Mutations in a nanobody directed at a Diorhabda acylphosphatase-1-like protein

The nanobody covered a patch of strands and adjoining loops on an acylphosphatase-1-like protein from Diorhabda. This surface mixed hydrophobic side chains with acidic and basic ones, and the 124-residue binder met it mainly through its third complementarity-determining region (CDR3).

Target sequence: MAEKLISVEFEVFGRVQGVLFGRYMMKAAKYLQVRGLITNTHRHSVKGVIEGRSSSIESMKWWLRKQGSPFSYIALTIFTDEKEIDQYTYKSFKVRA

Starting nanobody sequence: QVQLVESGGGLVQAGGSLRLSCAASRRISSSSIVAWFRQAPGKEREFVAKIDWSSGSTTYGDSVKGRFTISRDKGKNTVYLQMDSLKPEDTAVYYCAARGYSGTFNEAPFYDYWGQGTQVTVSS

All structures and outcomes were computed by a predictive model, and none was confirmed by experiment. Residues were numbered sequentially along each chain, without an antibody numbering scheme. In each round, a script mutated the parent sequence, meaning the best design up to that point, and the variant was compared with that parent. Mutated positions lay in CDR3 unless stated otherwise.

In round 1, F105Q ranked worse, and the parent sequence was kept. The binder's F105 had rested against target E9, K47 and G48, whereas the glutamine variant could not be placed reliably. Glycine leaves room for a ring to approach the strand, so a flexible, polar amide was probably a poor substitute for that flat surface.

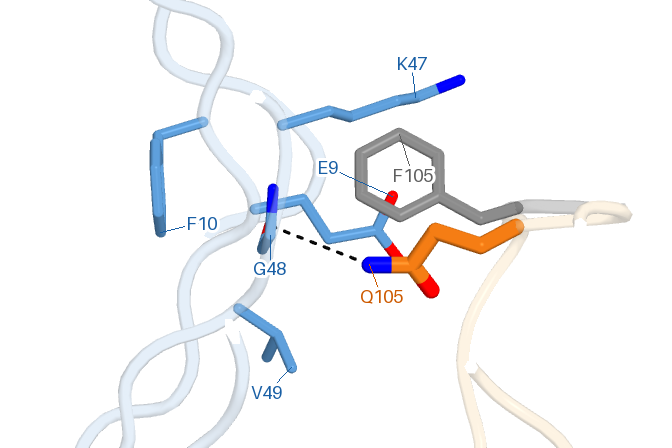
F105Q with target E9, F10, K47, G48 and V49; close-ups show the old side chain in gray, the new one in orange and target residues in blue. In every panel, a dashed line is a polar contact in that particular model; the text goes by what most predictions agree on, which may be fewer bonds.

D112S, in round 2, was superior by the score and became the parent sequence. The aspartate had formed salt bridges with target K94 and R96. Serine made no persistent contact, and binder Y111 also lost its backbone hydrogen bond to R96. These losses did not explain the gain.

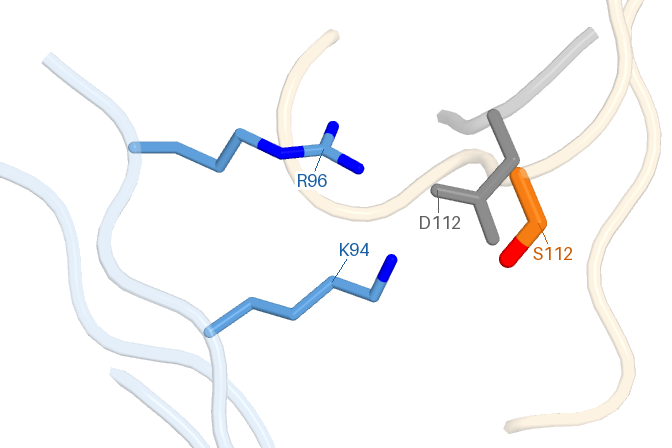
D112S beside target K94 and R96.

Round 3 combined G100A and Y101H, which ranked worse and were discarded. Alanine pressed against target T89, which glycine had only grazed, and binder T104 gained contact with target D81. Histidine preserved the tyrosine's packing against target V49 and Y90 but exchanged its contacts with E9 for a hydrogen bond to S7. Losing E9 may have mattered, although neither mutation was tested alone.

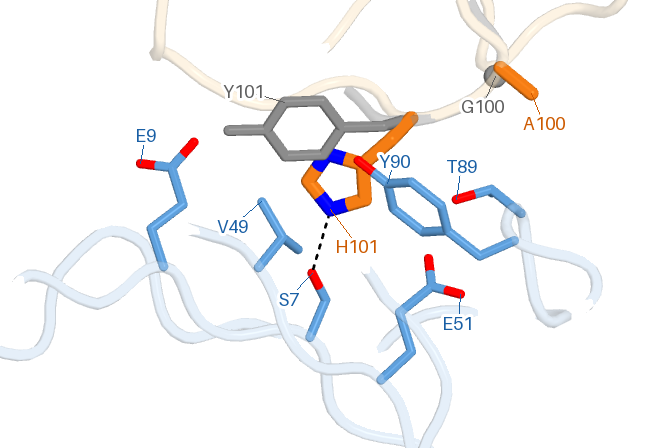
G100A and Y101H with target S7, E9, V49, E51, T89 and Y90.

With P109Q and Y111F in round 4, the nanobody was more likely to bind, by the model, and both were carried forward. Proline had lain against target T39 and R96; glutamine stayed against R96 and made a backbone hydrogen bond to it, while T39 contact lapsed. Position 111 only brushed R96 with either ring, and binder T104 gained contact with target D81. The backbone bond could have helped, but the credit belonged to the pair.

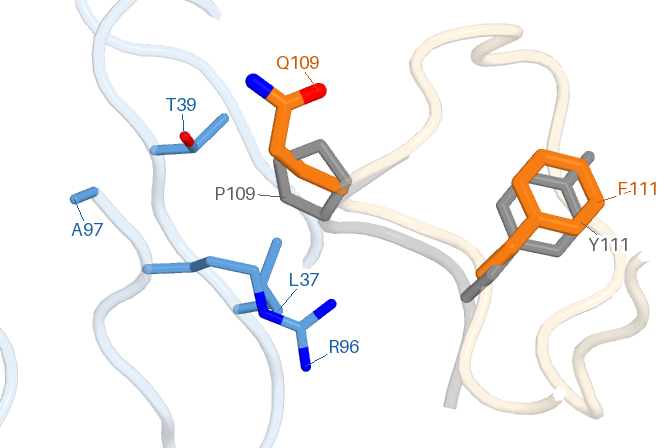
P109Q and Y111F with target L37, T39, R96 and A97.

In round 5, T104D was far inferior by the score and was dropped. Threonine had hydrogen-bonded to target E9 through both backbone and side chain, and had nestled against E9 and D81. The aspartate variant had no dependable binding position, plausibly because it brought a negative charge next to these acidic residues.

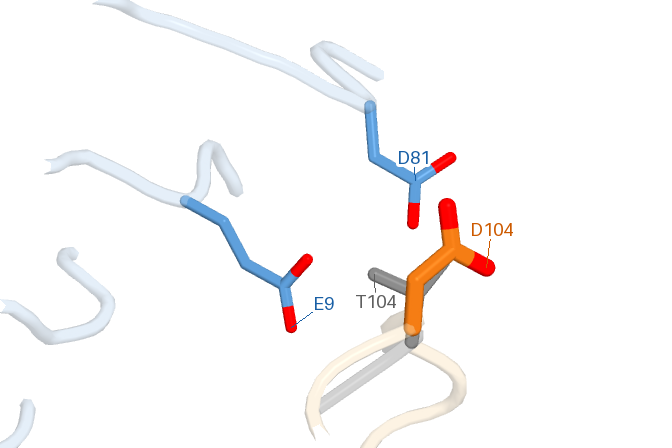
T104D beside target E9 and D81.

S102D ranked much worse in round 6 and was not retained. Serine had hydrogen-bonded to target K83 through its backbone and side chain. Aspartate kept the backbone bond and formed a salt bridge with K83, but the nanobody shifted on the target. This suggested that a small, neutral residue suited the overall arrangement better than a complementary charge did.

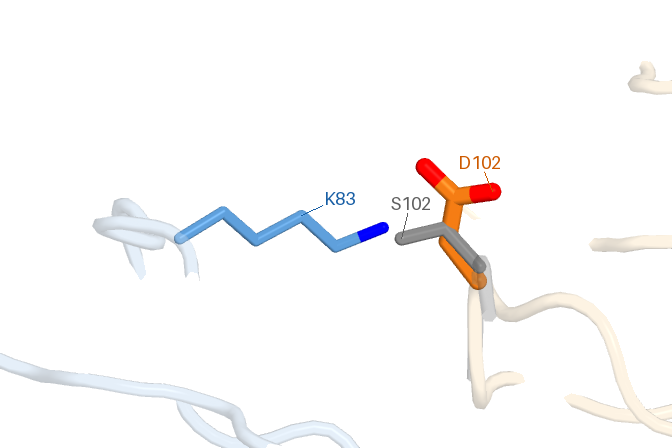
S102D beside target K83.

Round 7 introduced S31N in CDR1, and the model judged the variant much less likely to bind, so the parent sequence stood. Serine had made only glancing contact with target T89, yet with asparagine the complex was no longer predicted with confidence. So marginal a contact could not account for an effect of this size.

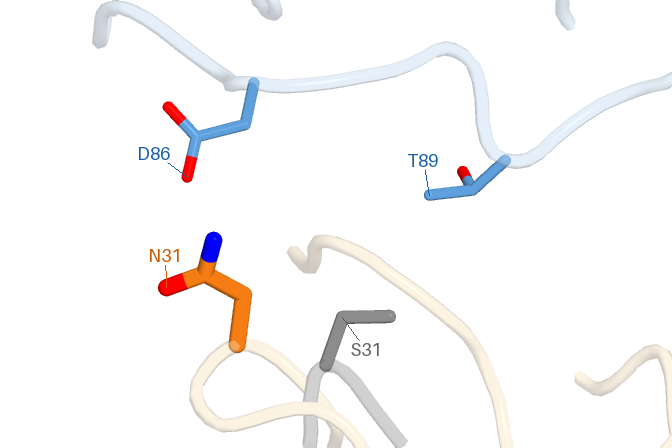
S31N with target D86 and T89.

F105Y and F110I together ranked far worse in round 8 and were set aside. Binder F110 had covered target L37, T39, K47 and G48, sharing K47 and G48 with F105. One mutation added a hydroxyl and the other replaced a ring with a branched chain, and the model found no trustworthy placement. Either could have disturbed the shared patch.

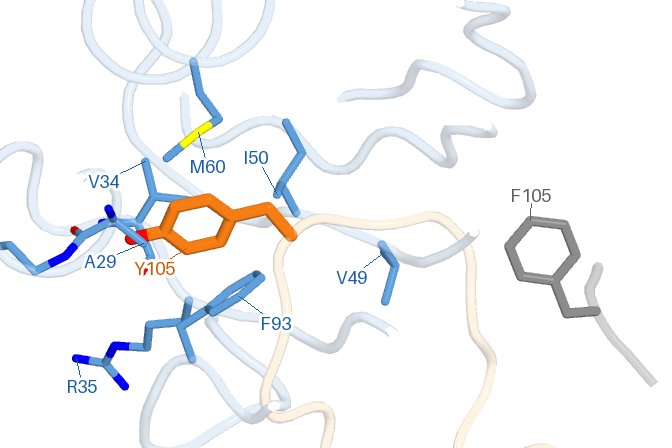
F105Y, with the variant overlaid on the earlier design's pose, among target residues including V34, R35, V49, I50 and F93.

By the score, F105V in round 9 was greatly inferior, and it was rejected. The ring's contacts with target E9, K47 and G48 gave way to an uncertain complex. Because valine is also nonpolar, the result implied that hydrophobicity alone was insufficient and that the reach or flatness of phenylalanine mattered.

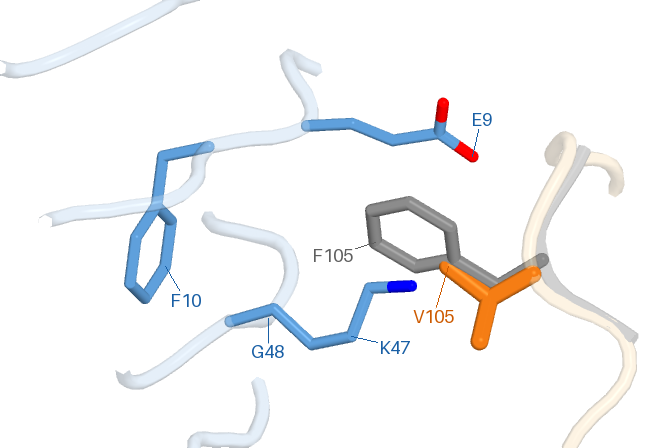
F105V, overlaid on the earlier design's pose, with target E9, F10, K47 and G48.

Round 10 paired F105L with F110L, ranked much worse, and left the parent sequence in place. Neither leucine could be positioned reliably where the rings had lain over target K47 and G48. Leucine is larger than valine but is not planar, so the outcome was consistent with a preference for flat rings, without showing which replacement cost more.

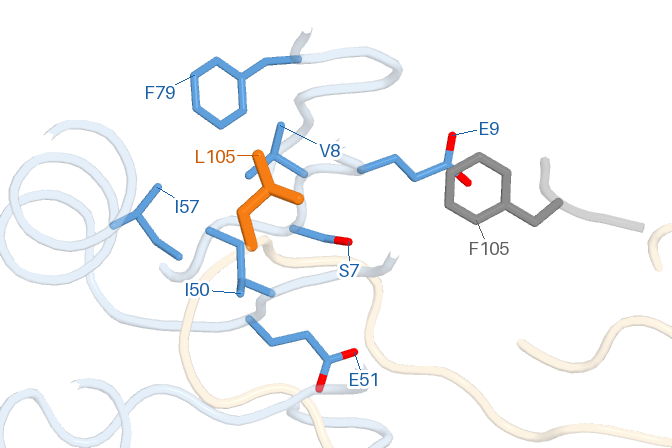
F105L, overlaid on the earlier design's pose, with target residues including S7, V8, E9, I50 and E51.

In round 11, E107D and S112D ranked better, giving a new parent sequence. The shorter acid at position 107 kept the salt bridge with target K47 but no longer packed against it. Aspartate at 112, in place of a serine with no lasting contact, restored the salt bridges with target K94 and R96, and binder F105 gained a backbone hydrogen bond to target E9. Acids suited these basic partners chemically, but removing D112 had been favorable in round 2. Its value may therefore have depended on its neighbors, or E107D may have supplied the gain.

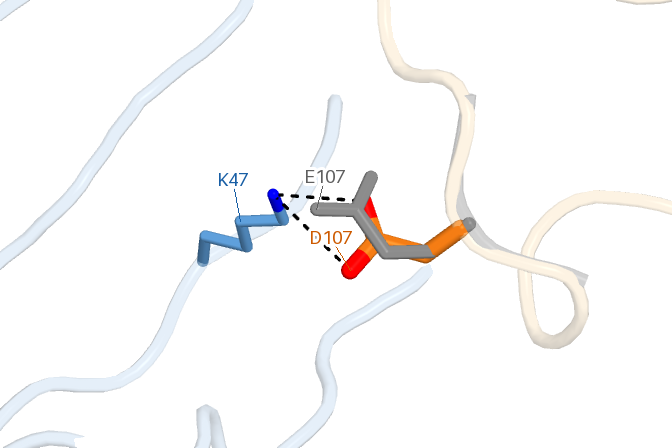
E107D beside target K47.

Y101S with T104F, in round 12, made the nanobody far less likely to bind, by the model, and neither was kept. Both original residues had hydrogen-bonded to target E9, with the tyrosine also lying against V49 and Y90 and the threonine against D81. The variant lacked a credible binding position. Shrinking one side chain while giving the other a bulky ring with no hydroxyl probably disrupted the arrangement around E9, though the effects were not separable.

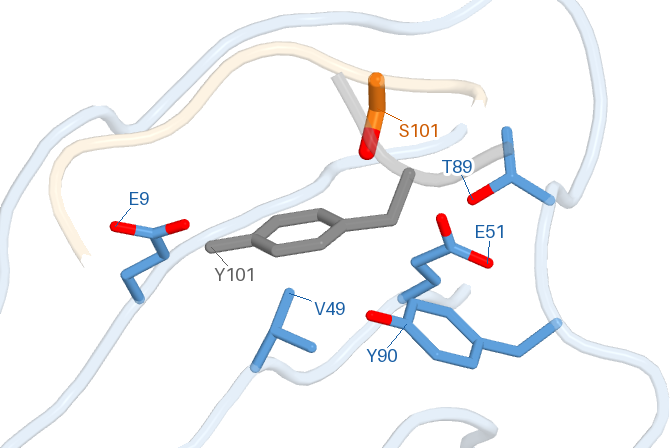
Y101S with target E9, V49, E51, T89 and Y90.

Y101D alone ranked far worse in round 13 and was discarded. The tyrosine's hydrogen bond to target E9 and its packing against E9, V49 and Y90 were replaced by an unreliable prediction of the complex. Aspartate presumably offered too little surface for V49 and Y90 while setting a like charge near E9.

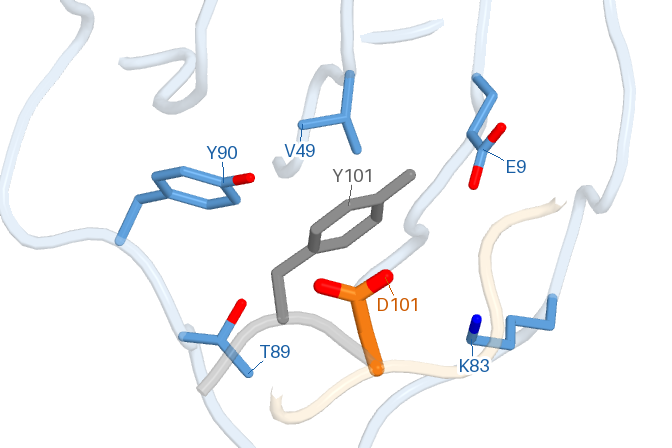
Y101D with target E9, V49, K83, T89 and Y90.

In round 14, S102W proved greatly inferior by the score, and the parent sequence remained. Serine had been hydrogen-bonded to target K83, whereas the model could not settle on a placement with tryptophan. Together with the aspartate result, this pointed to a site suited to a small, uncharged hydroxyl side chain.

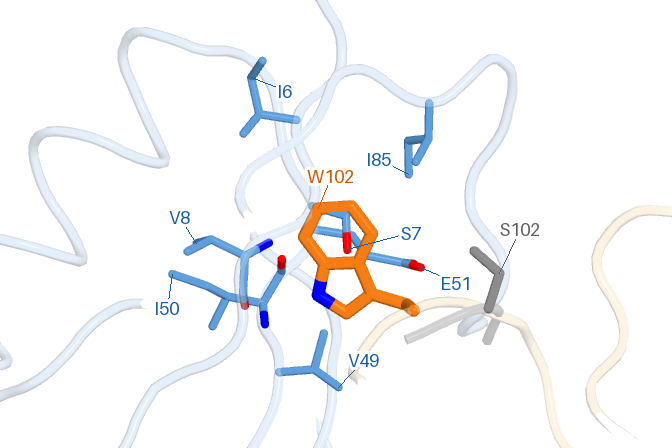
S102W, overlaid on the earlier design's pose, with target residues including I6, S7, V8, E51 and I85.

Round 15 combined S31N in CDR1 with Y101F; the variant ranked much worse and was not adopted. Phenylalanine retained the ring that had met target V49 and Y90 but lacked the hydroxyl for bonding to E9, and the docking was uncertain. S31N, near target T89, had already been highly unfavorable alone in an earlier parent, so this round did not establish the importance of the hydroxyl.

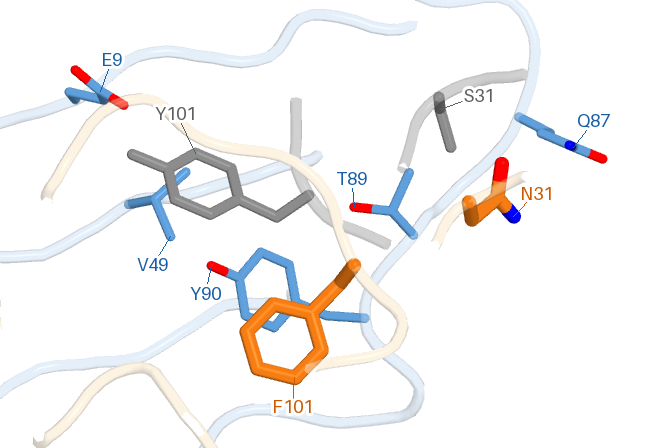
S31N and Y101F with target E9, V49, Q87, T89 and Y90.

G103L and F105I, in round 16, were together far inferior by the score and were dropped. Glycine had lightly touched target E9, D81 and K83, while phenylalanine had lain against E9, K47 and G48 with a backbone hydrogen bond to E9. No reliable complex emerged. Leucine might have crowded the loop, and isoleucine again removed the ring, but neither effect was isolated.

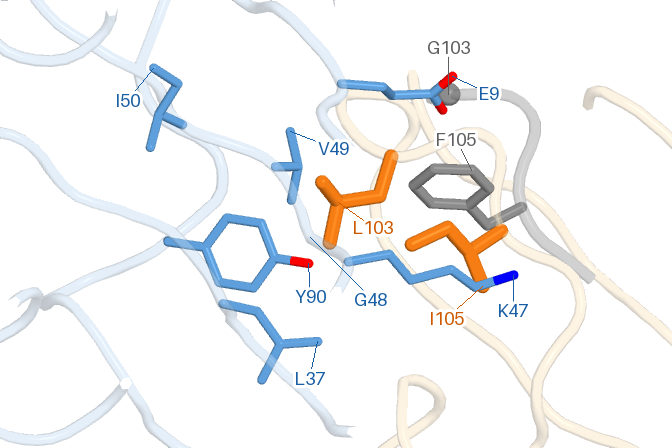
G103L and F105I, overlaid on the earlier design's pose, with target residues including E9, L37, K47, G48 and V49.

The best design overall was the parent sequence from round 11, which ranked far better than the start and had a confidently predicted interface. It carried E107D, P109Q and Y111F, with position 112 back at its original aspartate.

Final nanobody sequence: QVQLVESGGGLVQAGGSLRLSCAASRRISSSSIVAWFRQAPGKEREFVAKIDWSSGSTTYGDSVKGRFTISRDKGKNTVYLQMDSLKPEDTAVYYCAARGYSGTFNDAQFFDYWGQGTQVTVSS

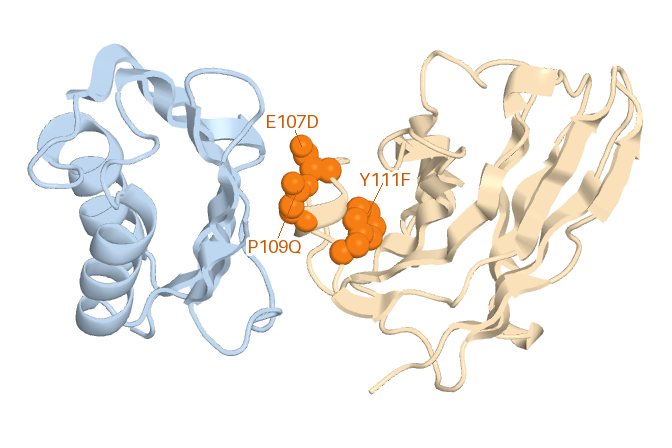
The whole final complex, with the target in pale blue, the binder in pale orange and side chains that differ from the start as orange spheres.

For this target, the predictions favored a CDR3 that combined flat rings with small, neutral polar residues. Binder F105 lay over target E9, K47 and G48, and binder F110 over L37, T39, K47 and G48, although F110 was never mutated alone. Binder Y101 supplied a ring for target V49 and Y90 and a hydrogen bond to E9, while the hydroxyl-bearing T104 and S102 served target E9 and K83, respectively. The preferred design also set the acidic D107 against target K47 and D112 against K94 and R96, with Q109 contacting T39 and R96 and bonding to the latter through the backbone. Those residues were adopted in paired mutations, and the evidence for D112 was mixed. The predictions argued against aspartate at binder positions 101, 102 and 104, a bulky ring at 102, loss of the ring at 105 and asparagine at 31. An added salt bridge was not, by itself, a sign of better predicted binding.